User: The target is an HTH-like domain-containing protein from Ruminococcus, and the binder is a 112-residue nanobody.
Target sequence, possibly one domain of the full protein: MKGAIFMKQIFVLTYNYTNKKLAQMAIACVIRCRSTHGKQLRVRDIIEMNRPGLYQQLSRGDKCRVGRAVSKLYNQGMLPHLTKGKKKGSTNTYFC
Starting nanobody sequence: EVQLVESGGGLVQAGGSLRLSCVASGIIDSDDLMAWYRQPPGNERDWVATIVGSITDYADSVKGRFTVSRDNAKNTLYLQMNSLEPEDTATYYCWDYELDIWGQGTLVTVSS

Structure prediction before any mutation:
Amino acid sequence: MKGAIFMKQIFVLTYNYTNKKLAQMAIACVIRCRSTHGKQLRVRDIIEMNRPGLYQQLSRGDKCRVGRAVSKLYNQGMLPHLTKGKKKGSTNTYFC
Amino acid sequence: EVQLVESGGGLVQAGGSLRLSCVASGIIDSDDLMAWYRQPPGNERDWVATIVGSITDYADSVKGRFTVSRDNAKNTLYLQMNSLEPEDTATYYCWDYELDIWGQGTLVTVSS
Repeated sequence: MKGAIFMKQIFVLTYNYTNKKLAQMAIACVIRCRSTHGKQLRVRDIIEMNRPGLYQQLSRGDKCRVGRAVSKLYNQGMLPHLTKGKKKGSTNTYFC
Repeated sequence: EVQLVESGGGLVQAGGSLRLSCVASGIIDSDDLMAWYRQPPGNERDWVATIVGSITDYADSVKGRFTVSRDNAKNTLYLQMNSLEPEDTATYYCWDYELDIWGQGTLVTVSS
């Protein structure tokens, strides 16, 4: 049913202390986002706009986790400044 | 298991101050992303402030007036609210990202 809830198998598997903090800082960048300058942006673009270089420091697994976490937070009403845009391929976009 | 309990809300006149507290009943990582949100009567929940370790951030509407902080020895997150305005009237909630838990909320009413 929610096989795509790979978050369990996941993505949880290996998370070291430094990567956890970086991932949380990345999520905080999305929570605070004020403007995407008229563009529908992927999560990575929003993070890099707020803290250049942060997204590149995330592991591949944490990049995926952050994207899924943003989608979850959006659906929970935790990102009131953002509007969901059109997908680019399989990737969600957001704007504000 | 772990619960968050907000307190410190109440009725205050415009220009006044309140300090909200959010006490955790169990272990929370001192570096966890935590946030304050508020829900004005009849409106959607709005983001107020975040804290990740020592890094804080604020919604424009409260920047300069509100301060988020934490006291790890007391397992408590604070929101100091100064220069309160009637539009700050809302139920205030604290949230922990890792545990994905909310408190029950504390009502702040700012009268003119």
What does the nanobody face on this target?

Reply: Mostly a helical surface rich in positive charge. Lys20, Lys21, Gln24, Met25, Ile27, Ile31 and Arg32 form its core, with Lys72, Leu73 and Gln76 on another helical stretch and Arg51 and Met78 in loops. Everything here, poses and outcomes alike, is computed; nothing has been measured. Numbering runs sequentially along each chain.

In the starting model, binder acids pair with target bases: Asp29 and Asp32 (CDR1) with Lys20, Asp57 (CDR2) with Arg32, and Asp100 (CDR3) with Lys72. Between them, binder Leu33 and Tyr97 cover target Gln24 and Ile27, Val52 and Ile55 meet Met25, and Trp95 covers Leu73 and Met78.

User: The first candidate carries Leu33→Ala in CDR1 and Thr56→Ile in CDR2. How does it fare?

Reply: It is predicted to diminish binding greatly, so the starting design remains the best design so far. Leu33 lies against target Gln24 and Ile27, and its backbone hydrogen-bonds to Gln24. Alanine is much smaller and probably fills that spot poorly. Thr56 has no steady target contact to lose. The model gives no reliable pose for the pair, so the new contacts can't be read.

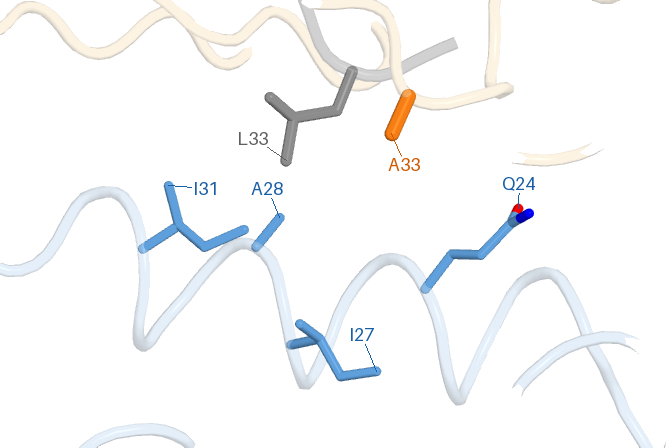
Leu33→Ala, with the old side chain in gray, the new one in orange and target residues Gln24, Ile27, Ala28 and Ile31 in blue. Throughout, dashed lines are the polar contacts of just the one model drawn; the text follows the consensus of the predictions, so the two can differ.

User: What if Leu33 becomes Ile, together with Val52→Phe in CDR2?

Reply: Binding is again predicted to diminish greatly, and the starting design stays. Val52 sits on target Met25, where phenylalanine is considerably bulkier and may not fit. Isoleucine keeps the greasy character of Leu33 but changes its shape. With no dependable pose, the two effects can't be separated.

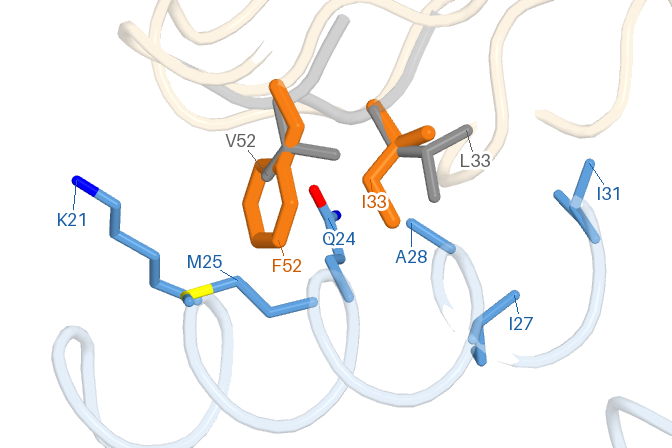
Leu33→Ile and Val52→Phe laid onto the earlier design's pose, near target Lys21, Gln24, Met25 and Ile27.

User: Now Leu33→Glu, with Asp100→Tyr in CDR3?

Reply: This candidate is predicted to diminish binding by a wide margin; the best design so far is unchanged. Glutamate would put a charge where leucine covers Ile27, which is probably unfavorable. Asp100→Tyr also removes the acid that pairs with target Lys72 and hydrogen-bonds to Gln76. Either change could contribute.

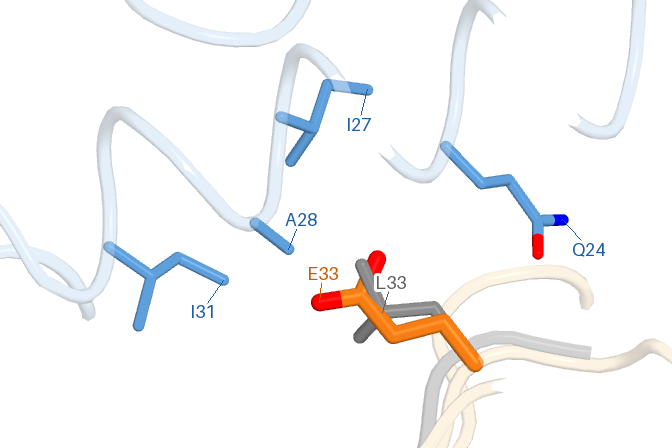
Leu33→Glu laid onto the earlier design's pose, near target Gln24, Ile27, Ala28 and Ile31.

User: And two acids neutralized at once, Asp57→Asn in CDR2 and Asp100→Thr in CDR3?

Reply: That is predicted to diminish binding severely, leaving the starting design in place. Asp57 forms a salt bridge with target Arg32, and Asp100 forms one with Lys72. Asparagine and threonine are polar but uncharged, so the likely cost is the loss of both charge pairs, though the shares are unknown.

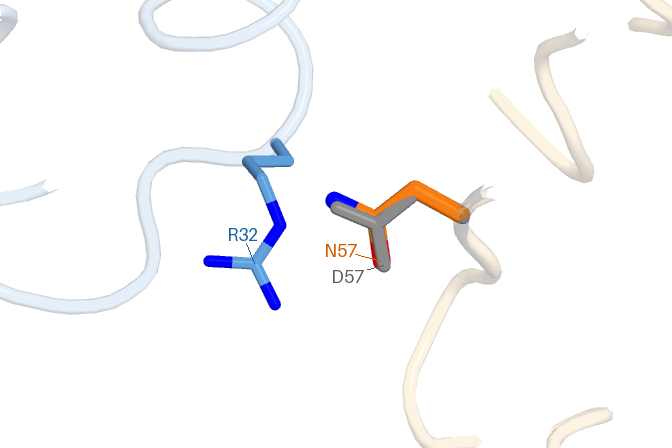
Asp57→Asn laid onto the earlier design's pose, beside target Arg32.

User: Take Thr56→Ile again, this time with Glu98→Asp in CDR3. Does shortening that acid matter?

Reply: The pair is predicted to boost binding, and it becomes the best design so far. Glu98 lies on target Lys20 and hydrogen-bonds to Gln24; Asp98 keeps the Gln24 bond with the same charge on a shorter side chain. Ile56 still has no steady contact. Elsewhere, binder Asp31 now reaches Thr18 and Lys20, and Tyr97 adds Leu73, while Leu33's backbone bond to Gln24 disappears. The shorter acid may suit the site better, but the pair doesn't prove it.

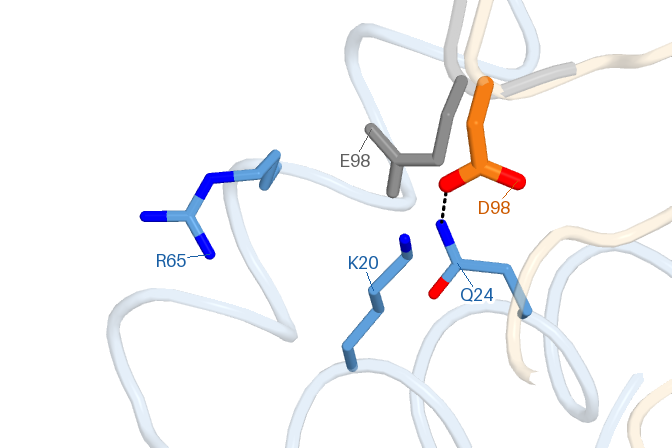
Glu98→Asp, near target Lys20, Gln24 and Arg65.

User: From this new design, what do Val52→Phe and the reversal Asp98→Glu do?

Reply: Together they are predicted to diminish binding greatly, so the design with Ile56 and Asp98 is kept. Val52 now touches target Lys21, Gln24 and Met25, a setting where phenylalanine's bulk may be hard to place. Asp98 gives up its shorter reach to Gln24. The pose is too uncertain to show which change matters more.

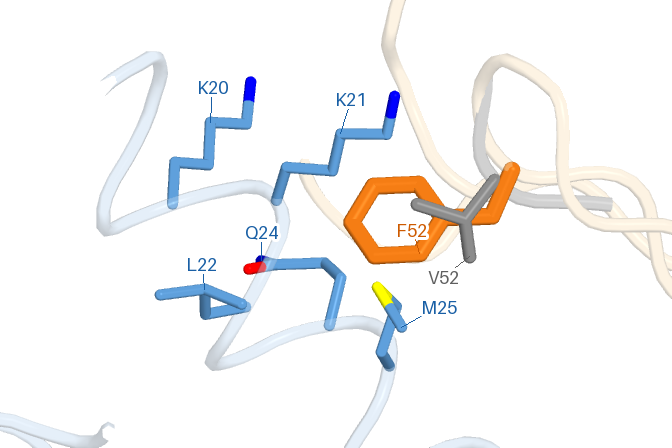
Val52→Phe laid onto the earlier design's pose, near target Lys20, Lys21, Gln24 and Met25.

User: Next, Asp32→Gly in CDR1 and Ser54→Lys in CDR2. One removes an acid and the other adds a base, facing a basic target. What happens?

Reply: The candidate is predicted to boost binding, and it becomes the best design so far. That is surprising on charge alone: Asp32 loses its salt bridge with target Lys20, and Gly32 makes only slight contact with Gln24. Lys54, like Ser54, has no steady target contact. Meanwhile Leu33's backbone bond to Gln24 returns and Asp100 regains its bond to Gln76, while Asp31 lets go of Thr18 and Lys20. These shifts accompany the gain without fully explaining it.

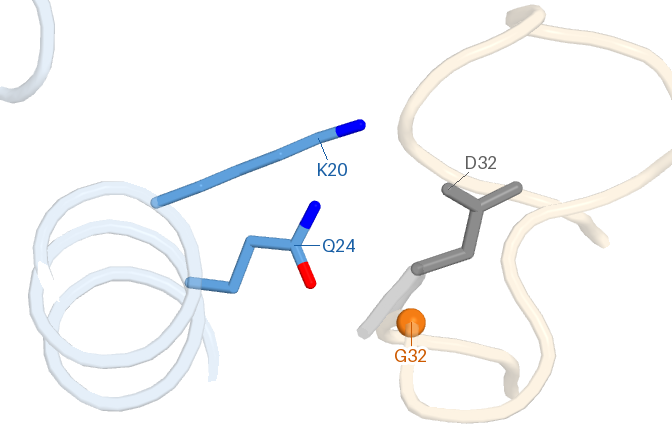
Asp32→Gly, near target Lys20 and Gln24.

User: On that background, how about Leu33→Ala with Asp98→Glu?

Reply: Binding is predicted to diminish greatly, and the best design so far stands. Leu33 is back on Gln24 and Ile27, so alanine would again offer less surface. Asp98 now holds a salt bridge with target Lys20 as well as its bond to Gln24. Glutamate keeps the charge, so charge alone can't account for the result.

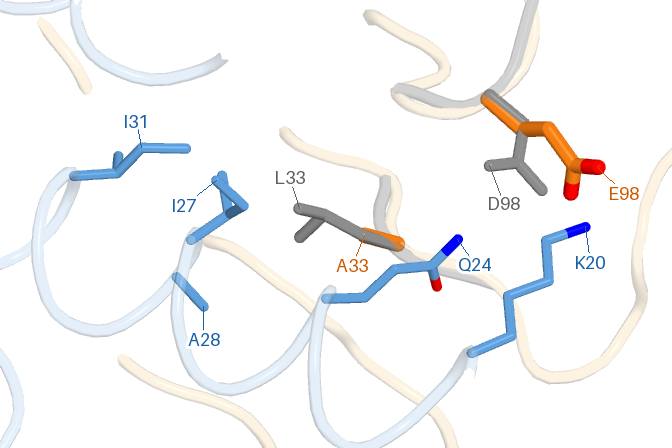
Leu33→Ala and Asp98→Glu laid onto the earlier design's pose, near target Lys20, Gln24 and Ile27.

User: Two CDR3 substitutions now: Tyr97→Asn and Asp100→Tyr?

Reply: They are predicted to diminish binding markedly, and neither is carried forward. Here the new contacts can be read. Tyr97 covers target Gln24 and Ile27, whereas Asn97 only grazes them, as expected from a smaller, non-aromatic side chain. Tyr100 still lies on Lys72 but loses the salt bridge and the bond to Gln76.

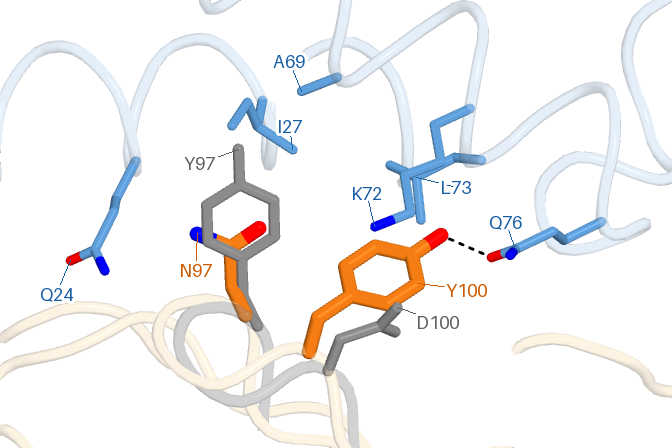
Tyr97→Asn and Asp100→Tyr, near target Gln24, Ile27, Lys72, Leu73 and Gln76.

User: Then Leu33→Asn, with Ile55→Asp in CDR2 to add an acid near Arg51?

Reply: Even with the added acid, this is predicted to diminish binding heavily; the best design so far holds. Ile55 rests on target Met25 and Arg51, and Leu33 on Gln24 and Ile27. Both replacements swap greasy side chains for polar or charged ones, which probably costs contact with Met25 and Ile27.

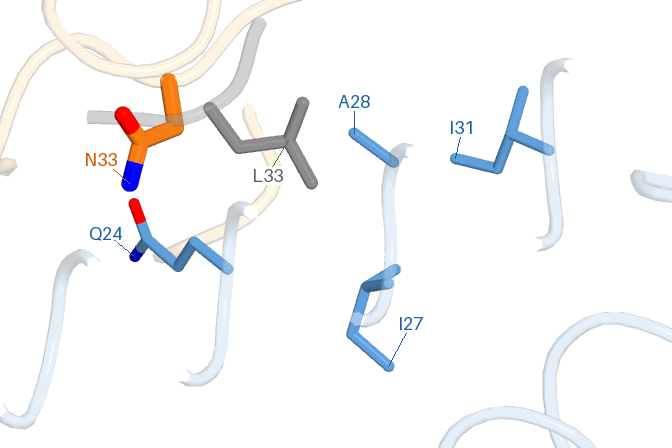
Leu33→Asn laid onto the earlier design's pose, near target Gln24, Ile27, Ala28 and Ile31.

User: What about two small changes, Asp29→Asn in CDR1 and Tyr97→Phe in CDR3?

Reply: Small as they look, they are predicted to diminish binding greatly, so both original residues stay. Asp29→Asn removes the charge that pairs with target Lys20, a plausible loss. Tyr97→Phe keeps the aromatic ring and drops only the hydroxyl; the listed contacts with Gln24 and Ile27 don't show why that would hurt, or whether it does.

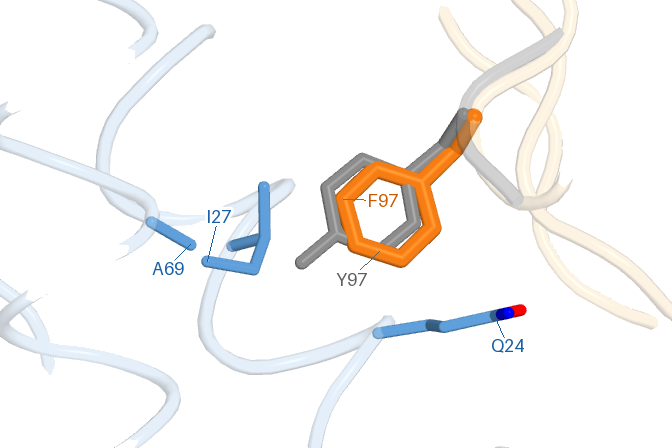
Tyr97→Phe laid onto the earlier design's pose, near target Gln24, Ile27 and Ala69.

User: And Leu33→Val with Val52→Met?

Reply: This pair is predicted to diminish binding strongly, and the best design so far is retained. Valine is smaller than leucine over Gln24 and Ile27, while methionine is longer than valine over Gln24 and Met25. Both stay hydrophobic, so size and shape are the likelier problem.

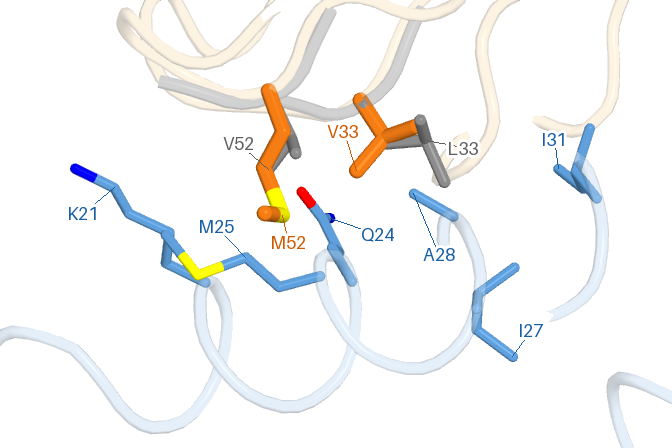
Leu33→Val and Val52→Met laid onto the earlier design's pose, near target Lys21, Gln24, Met25 and Ile27.

User: Consider Leu33→Arg alongside Ala59→Trp, at the edge of CDR2.

Reply: Binding is predicted to diminish greatly, with no change to the best design so far. Arginine brings positive charge to a surface already crowded with lysines and arginines, a likely source of repulsion. Ala59 makes only a light contact with target Arg34, and what Trp59 does there can't be read from the unreliable pose.

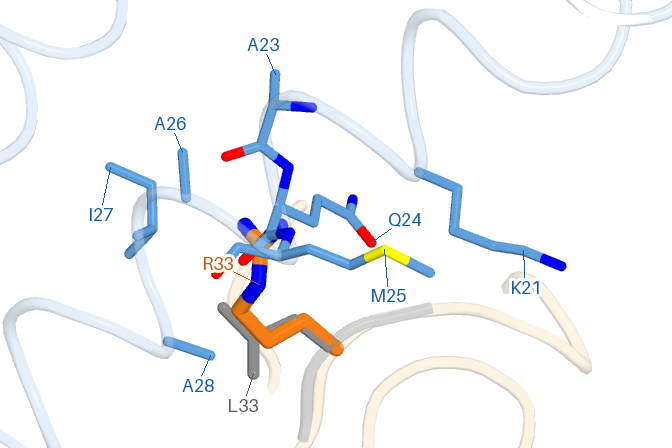
Leu33→Arg laid onto the earlier design's pose, near target Lys21, Gln24, Met25 and Ile27.

User: How do Ile55→Val and Asp57→Asn do, both in CDR2?

Reply: They are predicted to diminish binding by a large margin and are set aside. Asp57 now forms salt bridges with both target Arg32 and Arg51, which neutral asparagine can't replace. Ile55→Val is a mild trim over Met25 and Arg51, so the lost charge is the more obvious suspect, though not an isolated one.

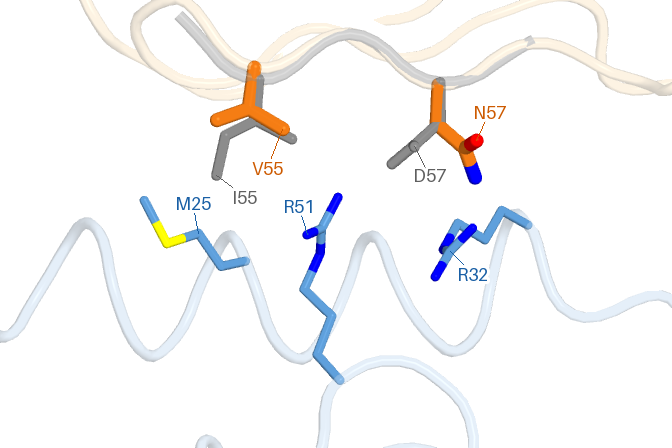
Ile55→Val and Asp57→Asn laid onto the earlier design's pose, near target Met25, Arg32 and Arg51.

User: Suppose Leu33 and Val52 both become Ile?

Reply: Even this conservative pair is predicted to diminish binding greatly, and the best design so far remains. Both positions stay greasy, so hydrophobic character by itself doesn't seem to be enough over Gln24, Met25 and Ile27. The contacts don't say more than that.

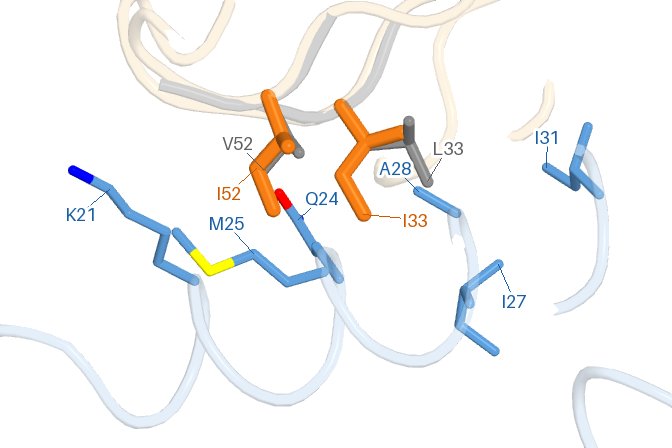
Leu33→Ile and Val52→Ile laid onto the earlier design's pose, near target Gln24, Met25 and Ile27.

User: Val52→Leu with Asp57→Gly?

Reply: That candidate is predicted to diminish binding severely, so Val52 and Asp57 are kept. Glycine has no side chain to pair with target Arg32 and Arg51, a probable loss. Leucine is slightly larger than valine over Gln24 and Met25, but its own effect is hidden.

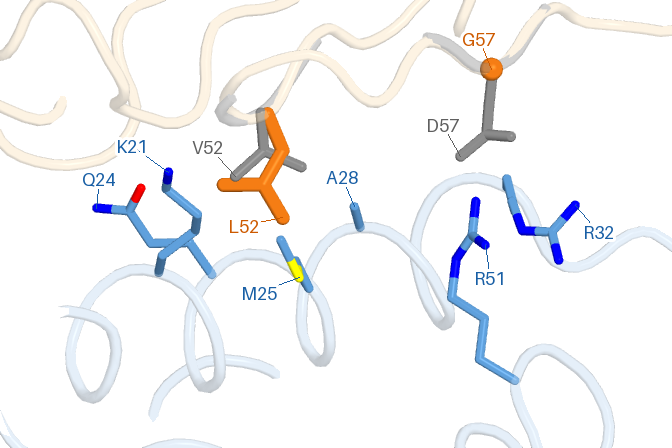
Val52→Leu and Asp57→Gly laid onto the earlier design's pose, near target Gln24, Met25, Arg32 and Arg51.

User: And Gly53→Thr in CDR2 with Asp100→Ser in CDR3?

Reply: The combination is predicted to boost binding and becomes the best design so far. Gly53 scarcely meets target Lys21; Thr53 lies against Tyr17 and Lys21, probably because it has a side chain to offer. Ser100 keeps only a faint contact with Lys72, losing the salt bridge and the bond to Gln76. Asp31's salt bridge with Lys21 and Asp57's with Arg51 also go. The new Thr53 contacts may outweigh these losses, but the pair can't settle it.

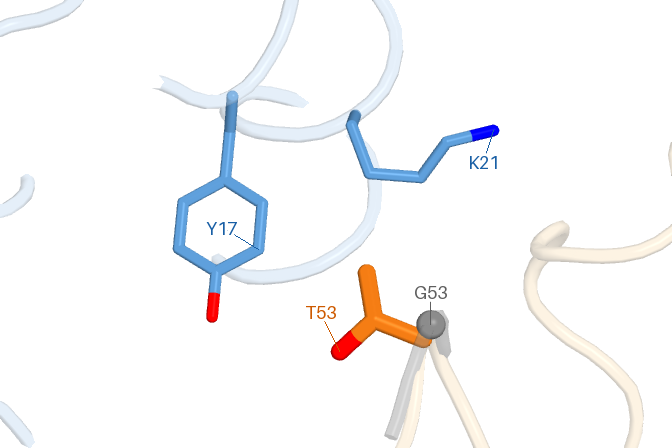
Gly53→Thr, near target Tyr17 and Lys21.

User: So which design comes out on top, and what does this target want from a binder?

Reply: The overall best is this latest design, with Gly32, Thr53, Lys54, Ile56, Asp98 and Ser100. It is predicted to boost binding greatly over the start.
Final nanobody sequence: EVQLVESGGGLVQAGGSLRLSCVASGIIDSDGLMAWYRQPPGNERDWVATIVTKIIDYADSVKGRFTVSRDNAKNTLYLQMNSLEPEDTATYYCWDYDLSIWGQGTLVTVSS

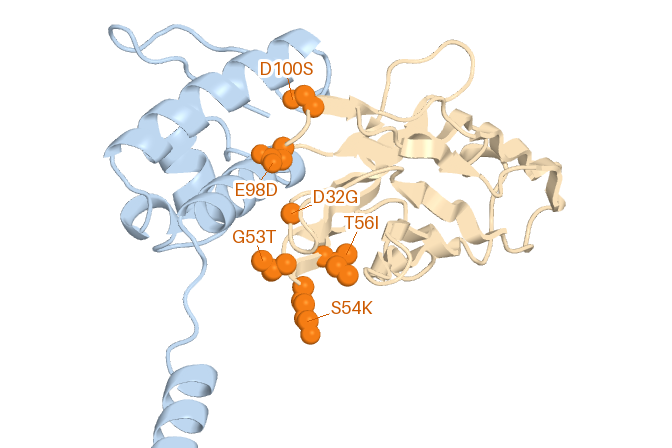
The whole final complex, with the target in pale blue, the binder in pale orange and the side chains that differ from the start as orange spheres.

The predictions favor a greasy center ringed by well-placed acids. At position 33, keep leucine over target Gln24 and Ile27: every candidate replacing it, whether with a smaller, polar, charged or similarly greasy residue, falls sharply, though always alongside another substitution. Keep valine at 52 near Gln24 and Met25, since larger hydrophobic residues fare badly there, again only in pairs. Tyrosine at 97 and tryptophan at 95 supply aromatic cover, the latter over Ile31, Leu73 and Met78; Trp95 is never varied.

For charge, favor aspartate at 57 for Arg32, at 29 for Lys20 and Lys21, and at 98 for Lys20. Not every acid is essential: positions 32 and 100 lose theirs in candidates predicted to improve, although Asp100→Tyr and Asp100→Thr appear in poor ones. A small side chain at 53, such as threonine, looks useful beside Tyr17 and Lys21.

Avoid bulk at 52, positive charge at 33 and neutral replacements at 57. Since every candidate changes two positions, treat each of these as a lead to test singly, not a settled rule.